The target is a bacterial esterase.

Target sequence: MVEPLDEREVTALDEELSAIKAGCKRRFAYVALIVKDWNQELAPWVAPPVYGKVPFGNGAAETLRVIEDGVIPEMKKRFESLKGADVVIGGYSLAGLFALWCAYESPMFSGVAAASPSVWYPRWMDYAGHRKPNARRVYLSLGDAEAKTKHPVMATVADNITALYDLLKRCPDVRSFLEWNEGGHFREPALRTARAFVWAVGW

Starting antibody Fv, numbered sequentially along each chain: VH: EVQLQQSGTVLARPGTSVKMSCKASGYSSKFITIHWVKQRPGQGLEWIGSILLYSGKTNYKQKFKGKAKLTAVTSASTAYMEVNSLTNEDSAVYYCTRLDSLALLQYWGQGTLVTVSA VL: DIQMTQTTSSLSASLGDRVTIGCRASQDLEEFLNWYQQKPDGAVRLLIYYSEYLQSGVPSRFSGSGSGTHFSLTISNLEQEDIGTYFCHQLGKGRATFGSGTKLEIK

Structure prediction before any mutation:
């Protein structure tokens, strides 16, 4: 399992890992990829800021390259039990969008754990609408109050995730699931992300 | 580059209906939302409603429910608006406009003039 | 629905003047208010988005400010091409609302 985290999310990592261990029936290794410039390193293309004045960059391709050429090969080199293992990528919010994007760009990932993904991201639906993911399992979740934001772009998130799920259901080689969580975007992100990983790993 | 092409001027009699079109071009996306806006002579812009081309999902201003009907043909990237039971108060220019990726009404059609007279 | 009020329906100003057009919203919009210009021929364009950001291709003499429920559009060094009607706009929950408009005329 690979998950991008910022420094503030590390404090909730124990809660997330405990919930994954409690629900996951498969043996797994977990890698936290600590991200220093969230909006730069996880965004697939530039976009204006949604809060404050920090715009989104286009560093997702470099971050994916680090995972493909560095992180995963090194883990498989160090641990014999990981050779031939499935790779699942996941995360919350922008990291959830990054995880989805990775599965469209790379055949490396067998599963995607996208919890409350930022599918409102400018041009994301156009991108996803012309492509199919390479993953066998795609989990999506969203808080049932997340679309009640005053931000007009972010308010599209519920319609967008529903449309994305419809696209995925039409992919015969992809098993997908959309779960609705109670509350807004900031409720229980560690637990929501853990449920996403448990499902995305599968059997 | 022309983004939204609207159908031409309509002369209509009271009590009839008119159906106008808005074709989105220069895009391959089916995830666009078309908004419709009414402007009577000498007056401001009045939102009628919107339609998401992918699903046909509509949203209407209350006063236009039952008066305007929004439909779409997704494969043709075309939205339609039908205004029924025409009166003189329906004489207006009707614009279609499209949200960009920032949810801004960046792209406007040229307008369709509807004139209702006996 | 959210109501948008522009208290000034018409302004008359001279070339080179600085004019300010106000907009009030019935609910807190945070910064998510936009300004549009309609030229006399009917053409509509976006000027300012999210209260203060200048749209590409719009002259820098246009600026915007405000948040919450009170917003303003300022035009410095008024030019002949600035004649038209200015609308504030919001798109809360996919439902658009326009202000009543402020018509700008050159003396």
């Amino acid at each position: 399992m690979v998950e991008p985290l910022d420094e503030r999310e590390v404090t909730a990592l124990d809660e997330e890992l405990s919930a994954i261990k409690a629900g996951c029936k498969r043996r797994f290794a977990y890698v936290a990829l600590i991200v220093k410039d969230w909006n730069q390193e996880l965004a697939p293309w530039v976009a204006p800021p949604v809060y404050g004045k920090v715009p989104f960059g286009n560093g997702a391709a470099e971050t994916l390259r680090v995972i493909e050429d560095g992180v995963i090969p090194e883990m498989k080199k160090r641990f014999e039990s990981l050779k031939g293992a499935d790779v699942v990528i996941g995360g919350y919010s922008l990291a959830g969008l990054f995880a989805l994007w990775c599965a469209y760009e790379s055949p490396m990932f067998s599963g995607v754990a996208a919890a409350s993904p930022s599918v409102w991201y400018p041009r994301w639906m156009d991108y996803a609408g012309h492509r199919k993911p390479n993953a066998r399992r795609v989990y999506l979740s969203l808080g049932d109050a997340e679309a009640k934001t005053k931000h007009p772009v972010m308010a599209t998130v519920a319609d967008n995730i529903t449309a994305l799920y419809d696209l995925l259901k039409r992919c015969p080689d992809v098993r997908s699931f959309l779960e609705w969580n109670e509350g807004g975007h900031f409720r229980e992100p560690a637990l929501r992300t853990a449920r996403a990983f448990v499902w995305a790993v599968g059997w | 580059e022309v983004q939204l092409q609207q159908s031409g001027t309509v002369l209509a009699r009271p009590g009839t209906s008119v159906k106008m079109s808005c074709k989105a071009s220069g895009y391959s996306s089916k995830f666009i939302t078309i908004h419709w806006v009414k402007q009577r002579p000498g007056q401001g812009l009045e939102w009628i409603g919107s339609i998401l081309l992918y699903s046909g999902k509509t949203n209407y201003k209350q006063k236009f429910k039952g008066k305007a009907k929004l439909t779409a043909v997704t494969s043709a990237s075309t939205a339609y608006m039908e205004v029924n039971s025409l009166t003189n108060e329906d004489s207006a220019v009707y614009y279609c406009t499209r949200l960009d990726s920032l949810a801004l009404l960046q792209y406007w059609g040229q307008g369709t003039l509807v004139t209702v007279s006996a | 629905d959210i109501q948008m009020t522009q208290t000034t329906s018409s302004l008359s100003a001279s070339l080179g003047d600085r004019v300010t057009i106000g907009c009030r919203a019935s609910q807190d919009l945070e910064e998510f208010l936009n300004w549009y210009q309609q030229k006399p021929d009917g053409a509509v364009r976006l000027l300012i988005y999210y209260s203060e950001y200048l749209q590409s291709g719009v002259p820098s003499r246009f600026s915007g400010s405000g948040s919450g429920t009170h917003f303003s559009l300022t035009i410095s060094n008024l030019e002949q091409e600035d004649i038209g009607t200015y609308f504030c706009h919001q798109l809360g929950k996919g439902r658009a609302t326009f202000g009543s408009g402020t018509k700008l005329e050159i003396k």

All structures and effects described here are a model's predictions, and none has been verified by experiment.

Per the model, light-chain p.Lys93Tyr probably enhances recognition of the target. In CDR-L3, the lysine has no lasting contact, whereas the tyrosine lies against the target's Lys148, Thr149 and Lys150 and forms a backbone-to-backbone hydrogen bond with Thr149. A neutral ring plausibly suits this lysine-rich loop better than another positive charge. Elsewhere, heavy-chain Tyr27 gains a hydrogen bond to target Asp126, and light-chain Glu52 a salt bridge to target Lys53. The edit enters the working design.

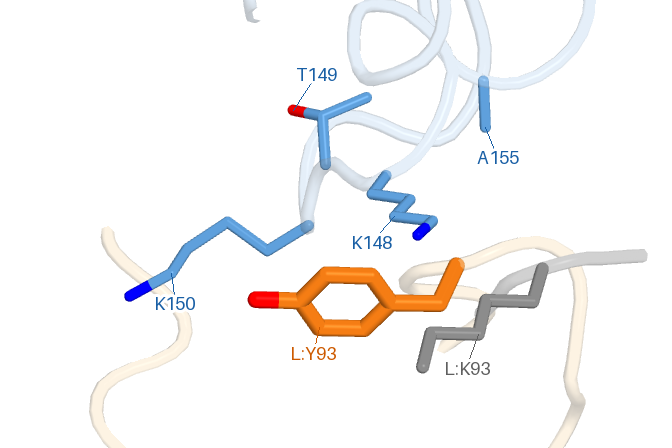
Light-chain p.Lys93Tyr beside target Lys148, Thr149 and Lys150, with the old side chain gray, the new one orange and target residues blue. Dashes in these pictures mark polar contacts in a single prediction; the text counts only contacts that most of the models share.

Introducing light-chain p.Asp28Ala and p.Leu29Gln sharply decreases predicted affinity. In CDR-L1, Asp28 hydrogen-bonds to target Lys150 through a backbone atom, while alanine only grazes it. Position 29 has no stable contact either way. Light-chain Glu30 also loses Lys150, and Tyr93 its backbone bond. Lost negative charge or a reshaped loop could be responsible, and neither edit is kept.

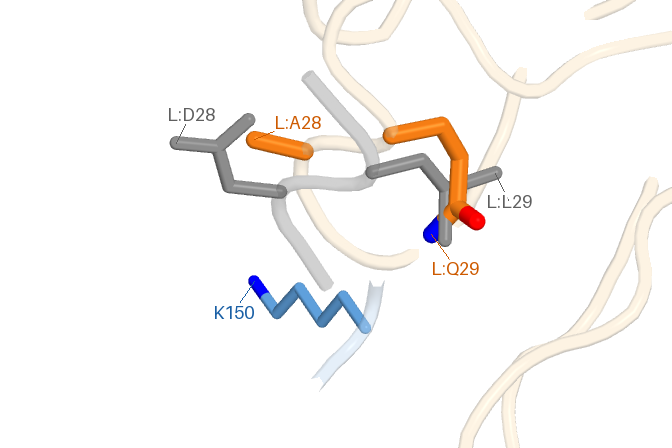
Light-chain p.Asp28Ala and p.Leu29Gln near target Lys150.

With heavy-chain p.Tyr54Pro and light-chain p.Asp28Trp and p.Phe32Arg in place, modelled engagement is far worse than for the working design. The complex cannot be placed reliably, so the new contacts are unknown. Originally, Tyr54 in CDR-H2 touches target Ala163 and hydrogen-bonds to Asp166, Asp28 holds target Lys150, and Phe32 in CDR-L1 covers target His151 and Pro152. Disturbing these separate footholds together may be too much, and the set is dropped.

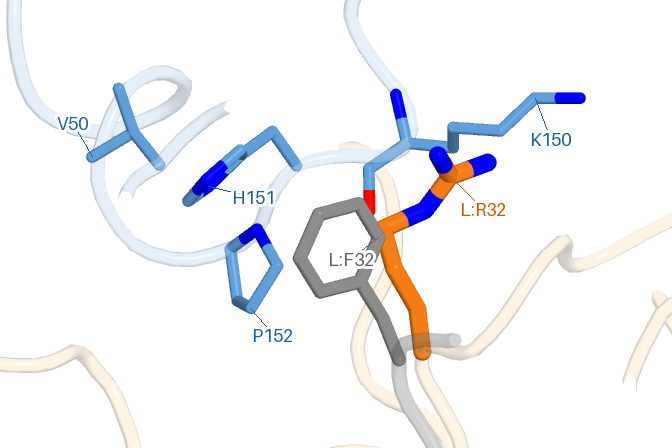
Light-chain p.Phe32Arg, laid onto the earlier design's pose, near target Lys150, His151 and Pro152.

The model suggests that heavy-chain p.Tyr27Lys with light-chain p.Glu31Arg and p.Tyr93Arg impairs recognition. Lys27 in CDR-H1 loses the tyrosine's bond to target Asp126, and Arg31 in CDR-L1 loses a marginal contact with target Gly52. Arg93 merely brushes the target loop that tyrosine covers. Added positive charge near the target's lysines is a plausible liability, although the edits cannot be separated. None is retained.

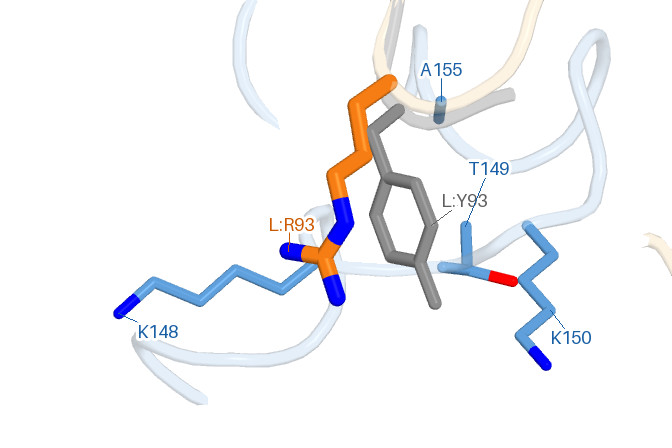
Light-chain p.Tyr93Arg beside target Lys148, Thr149 and Lys150.

Introducing light-chain p.Phe32Tyr and p.Tyr93Asp greatly lowers predicted affinity. Tyr32 keeps the phenylalanine's contacts, adds target Lys150 and hydrogen-bonds to the backbone of target Val50. Asp93 still hydrogen-bonds to target Thr149 but gives up the ring's packing along the loop. That loss is the likelier cause, suggesting that opposite charge cannot replace surface contact here. The working design stands.

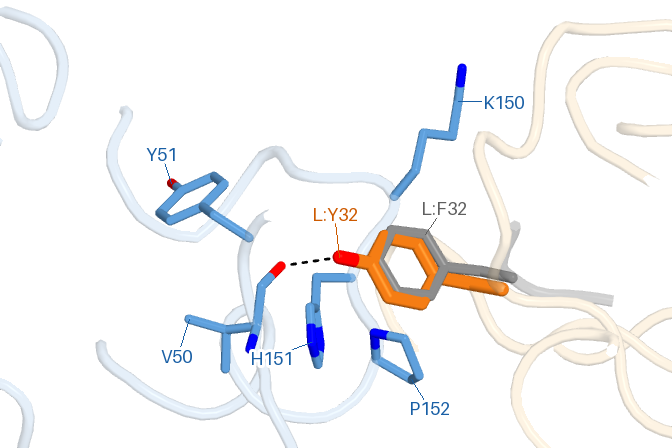
Light-chain p.Phe32Tyr near target Val50, Lys150, His151 and Pro152.

With light-chain p.Glu52Pro, p.Tyr53Trp and p.Tyr93Asp, the target is predicted to be engaged far worse. In CDR-L2, proline removes the salt bridge to target Lys53, and tryptophan loses the tyrosine's faint contact with that lysine. Asp93 hardly reaches target Thr149. Losing both an ion pair and the ring's packing could explain the drop, and all three edits are discarded.

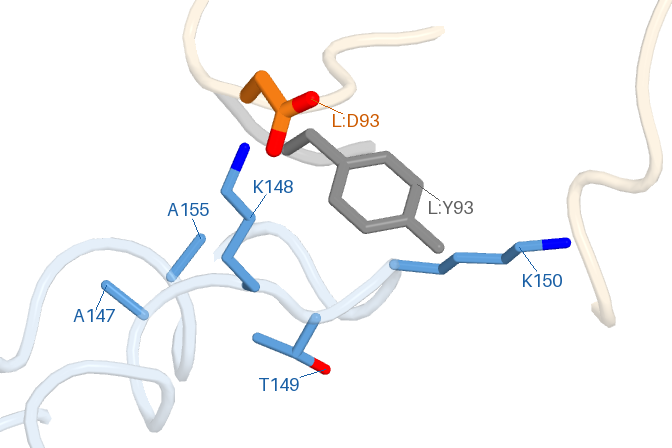
Light-chain p.Tyr93Asp beside target Lys148, Thr149 and Lys150.

Per the model, heavy-chain p.Tyr54Arg with p.Leu102Tyr probably impairs recognition severely. No dependable pose emerges to show what replaces Tyr54's contacts with target Ala163 and Asp166, or those of Leu102, in CDR-H3, with target Pro48. Arginine might pair with Asp166, but target Arg170 is also nearby, and tyrosine might crowd Pro48. Both ideas remain conjecture, and the pair is set aside.

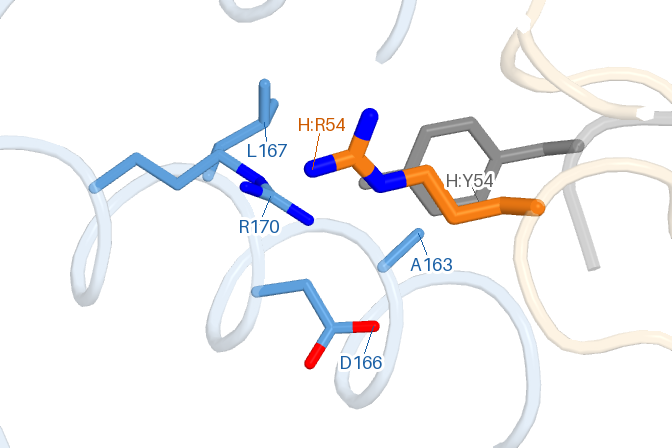
Heavy-chain p.Tyr54Arg near target Ala163, Asp166, Leu167 and Arg170.

Introducing heavy-chain p.Tyr27Thr and p.Phe31Trp reduces computed affinity. Threonine, like lysine earlier, fails to keep the bond to target Asp126. In CDR-H1, Phe31 rests on the target's helical Met125, Gly129, Ala163 and Leu167. Tryptophan adds a hydrogen bond to Met125's backbone but loses Gly129. The new bond apparently does not offset the losses, so neither edit is carried forward.

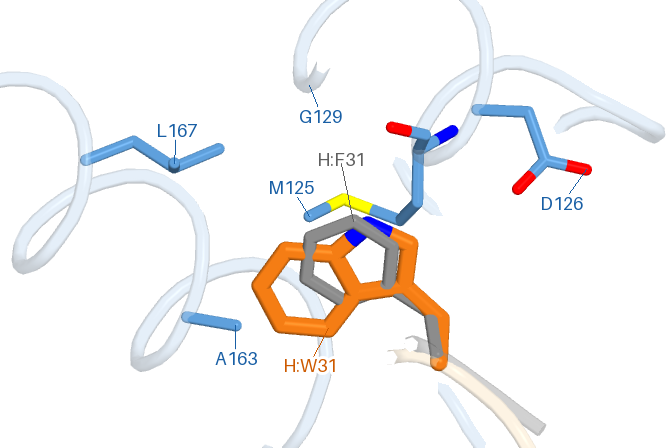
Heavy-chain p.Phe31Trp against target Met125, Gly129, Ala163 and Leu167.

With heavy-chain p.Leu52Ile in place, modelled engagement is about as good as for the working design. Both side chains lie against target Asp159 from CDR-H2. They are equally sized and nonpolar, which probably explains the indifference. Leucine stays.

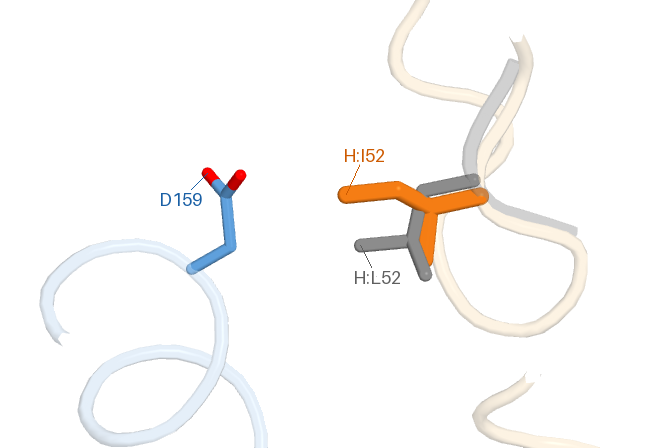
Heavy-chain p.Leu52Ile beside target Asp159.

According to the model, heavy-chain p.Ser101Glu with light-chain p.Phe32Tyr and p.Gly92Ile probably enhances recognition. Glu101 in CDR-H3 keeps serine's contact with target Pro122 and adds a salt bridge to Arg123. Tyr32 extends its coverage from target His151 and Pro152 to Lys150. Ile92 in CDR-L3 also presses on that lysine, which glycine scarcely reaches.

Charge pairing and fuller packing seem to outweigh the loss of Tyr93's backbone bond, though no single edit can be credited. Tyr32's presence here also points to Asp93 as the problem in their earlier pairing. All three edits join the working design.

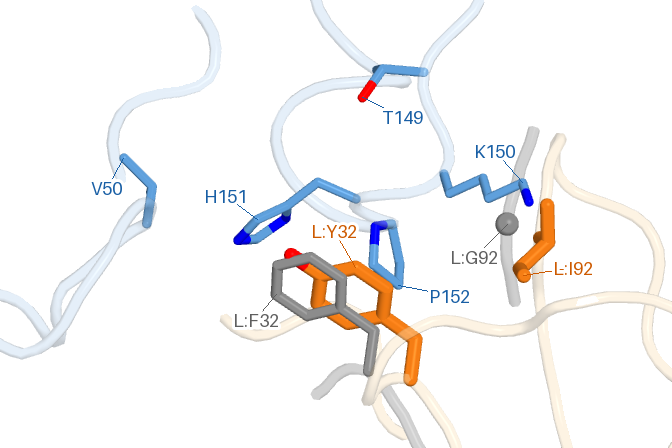
Light-chain p.Phe32Tyr and p.Gly92Ile around target Lys150, His151 and Pro152.

Introducing heavy-chain p.Ser29Tyr and light-chain p.Ile92Trp cuts predicted affinity substantially. Ser29 in CDR-H1 hydrogen-bonds to target Asp126, while tyrosine finds no steady partner. Trp92 still meets target Lys150, but neighbouring light-chain Tyr93 no longer does. Either larger side chain may be too bulky for its site, and both are rejected.

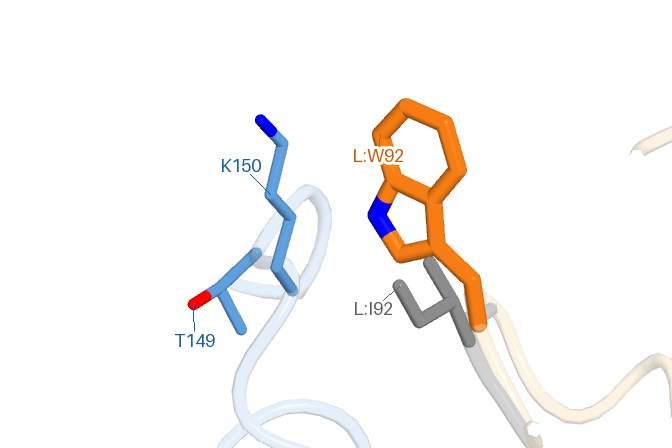
Light-chain p.Ile92Trp beside target Thr149 and Lys150.

With light-chain p.Tyr32Leu and p.Tyr93Ala, predicted engagement is worse than for the working design. Leu32 touches the same target residues as tyrosine, but Ala93 only skims target Thr149 and Lys150. Lost packing at position 93 is again the likelier explanation, despite added contacts from light-chain Tyr50 and Leu91. Both tyrosines stay.

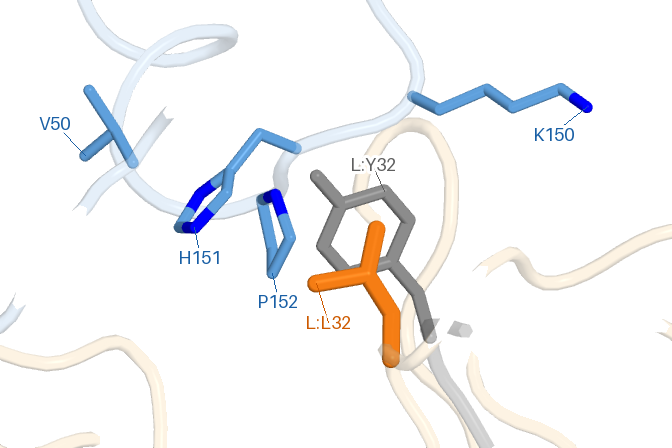
Light-chain p.Tyr32Leu near target Lys150, His151 and Pro152.

Per the model, heavy-chain p.Tyr54Val probably impairs recognition. Valine keeps neither the packing on target Ala163 nor the hydrogen bond to Asp166, presumably because it is short and lacks a hydroxyl. This lone edit shows that Tyr54 matters in its own right, so tyrosine is retained.

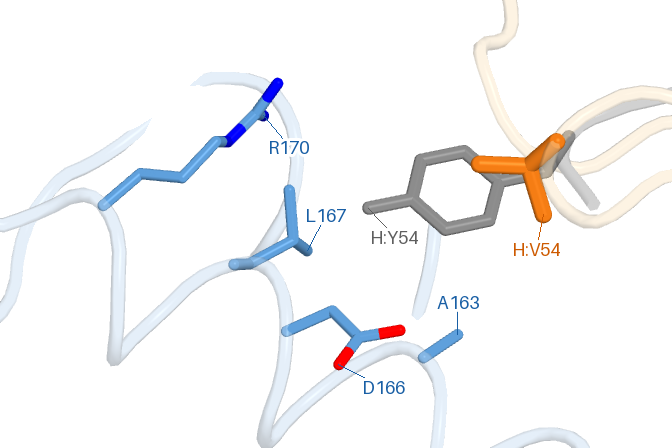
Heavy-chain p.Tyr54Val near target Ala163 and Asp166.

Introducing heavy-chain p.Leu52Tyr and p.Asp100Asn increases predicted affinity. Tyr52 preserves the contact with target Asp159 and adds a hydrogen bond to Asn160, which neither leucine nor isoleucine offers. Position 100 in CDR-H3 has no persistent contact before or after. The new bond is the visible explanation, but removing a charge could help indirectly. Both edits enter the working design.

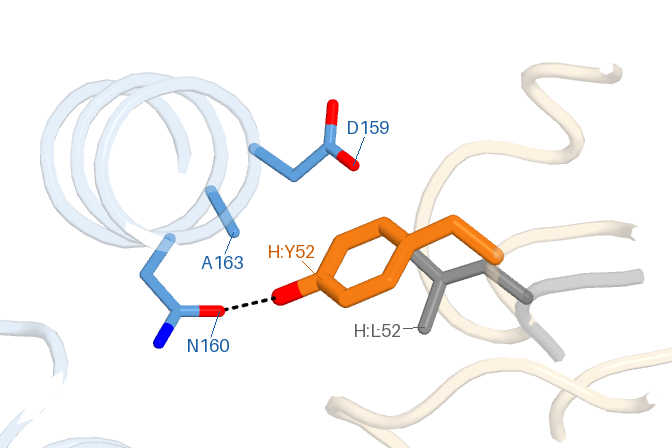
Heavy-chain p.Leu52Tyr beside target Asp159 and Asn160.

With light-chain p.Leu91Lys in place, the target is expected to be engaged less well. Both residues only brush target Pro152 from CDR-L3, so local contacts explain little. Heavy-chain Tyr27 and Ser29 lose their bonds to target Asp126 while Ser28 gains one, perhaps reflecting a shifted pose. Leucine is kept.

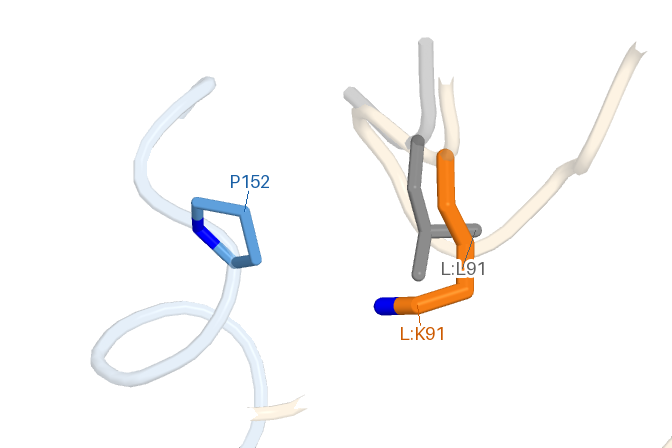
Light-chain p.Leu91Lys near target Pro152.

The best design overall is predicted to bind far better than the start. It carries heavy-chain p.Leu52Tyr, p.Asp100Asn and p.Ser101Glu, and light-chain p.Phe32Tyr, p.Gly92Ile and p.Lys93Tyr.

Its sequence: VH: EVQLQQSGTVLARPGTSVKMSCKASGYSSKFITIHWVKQRPGQGLEWIGSIYLYSGKTNYKQKFKGKAKLTAVTSASTAYMEVNSLTNEDSAVYYCTRLNELALLQYWGQGTLVTVSA VL: DIQMTQTTSSLSASLGDRVTIGCRASQDLEEYLNWYQQKPDGAVRLLIYYSEYLQSGVPSRFSGSGSGTHFSLTISNLEQEDIGTYFCHQLIYGRATFGSGTKLEIK

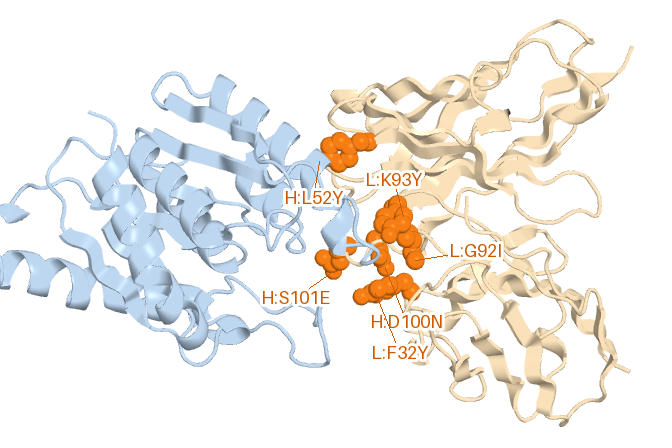
The whole final complex, with the target pale blue, the binder pale orange and side chains that differ from the start as orange spheres.

On the light chain, the predictions favor neutral packing around the target loop from Lys148 to Pro152, chiefly from Tyr93, supported by Tyr32 and Ile92. Acidic residues sit by the target's lysines, with Asp28 and Glu30 at Lys150 and Glu52 at Lys53.

On the heavy chain, they favor Phe31 on the nonpolar helical patch, and hydroxyl groups from Tyr27 and Ser29 for target Asp126, Tyr52 for Asn160 and Tyr54 for Asp166. Heavy-chain Lys57 and Glu101 supply opposite charges for target Asp159 and Arg123.

The predictions argue against small or charged residues at light-chain 93, lysine at light-chain 91, and replacing heavy-chain Tyr54. With less certainty, since these edits came in combinations, they also discourage replacing heavy-chain Tyr27 or light-chain Asp28 and adding bulk at heavy-chain 29 and 31 or beyond isoleucine at light-chain 92.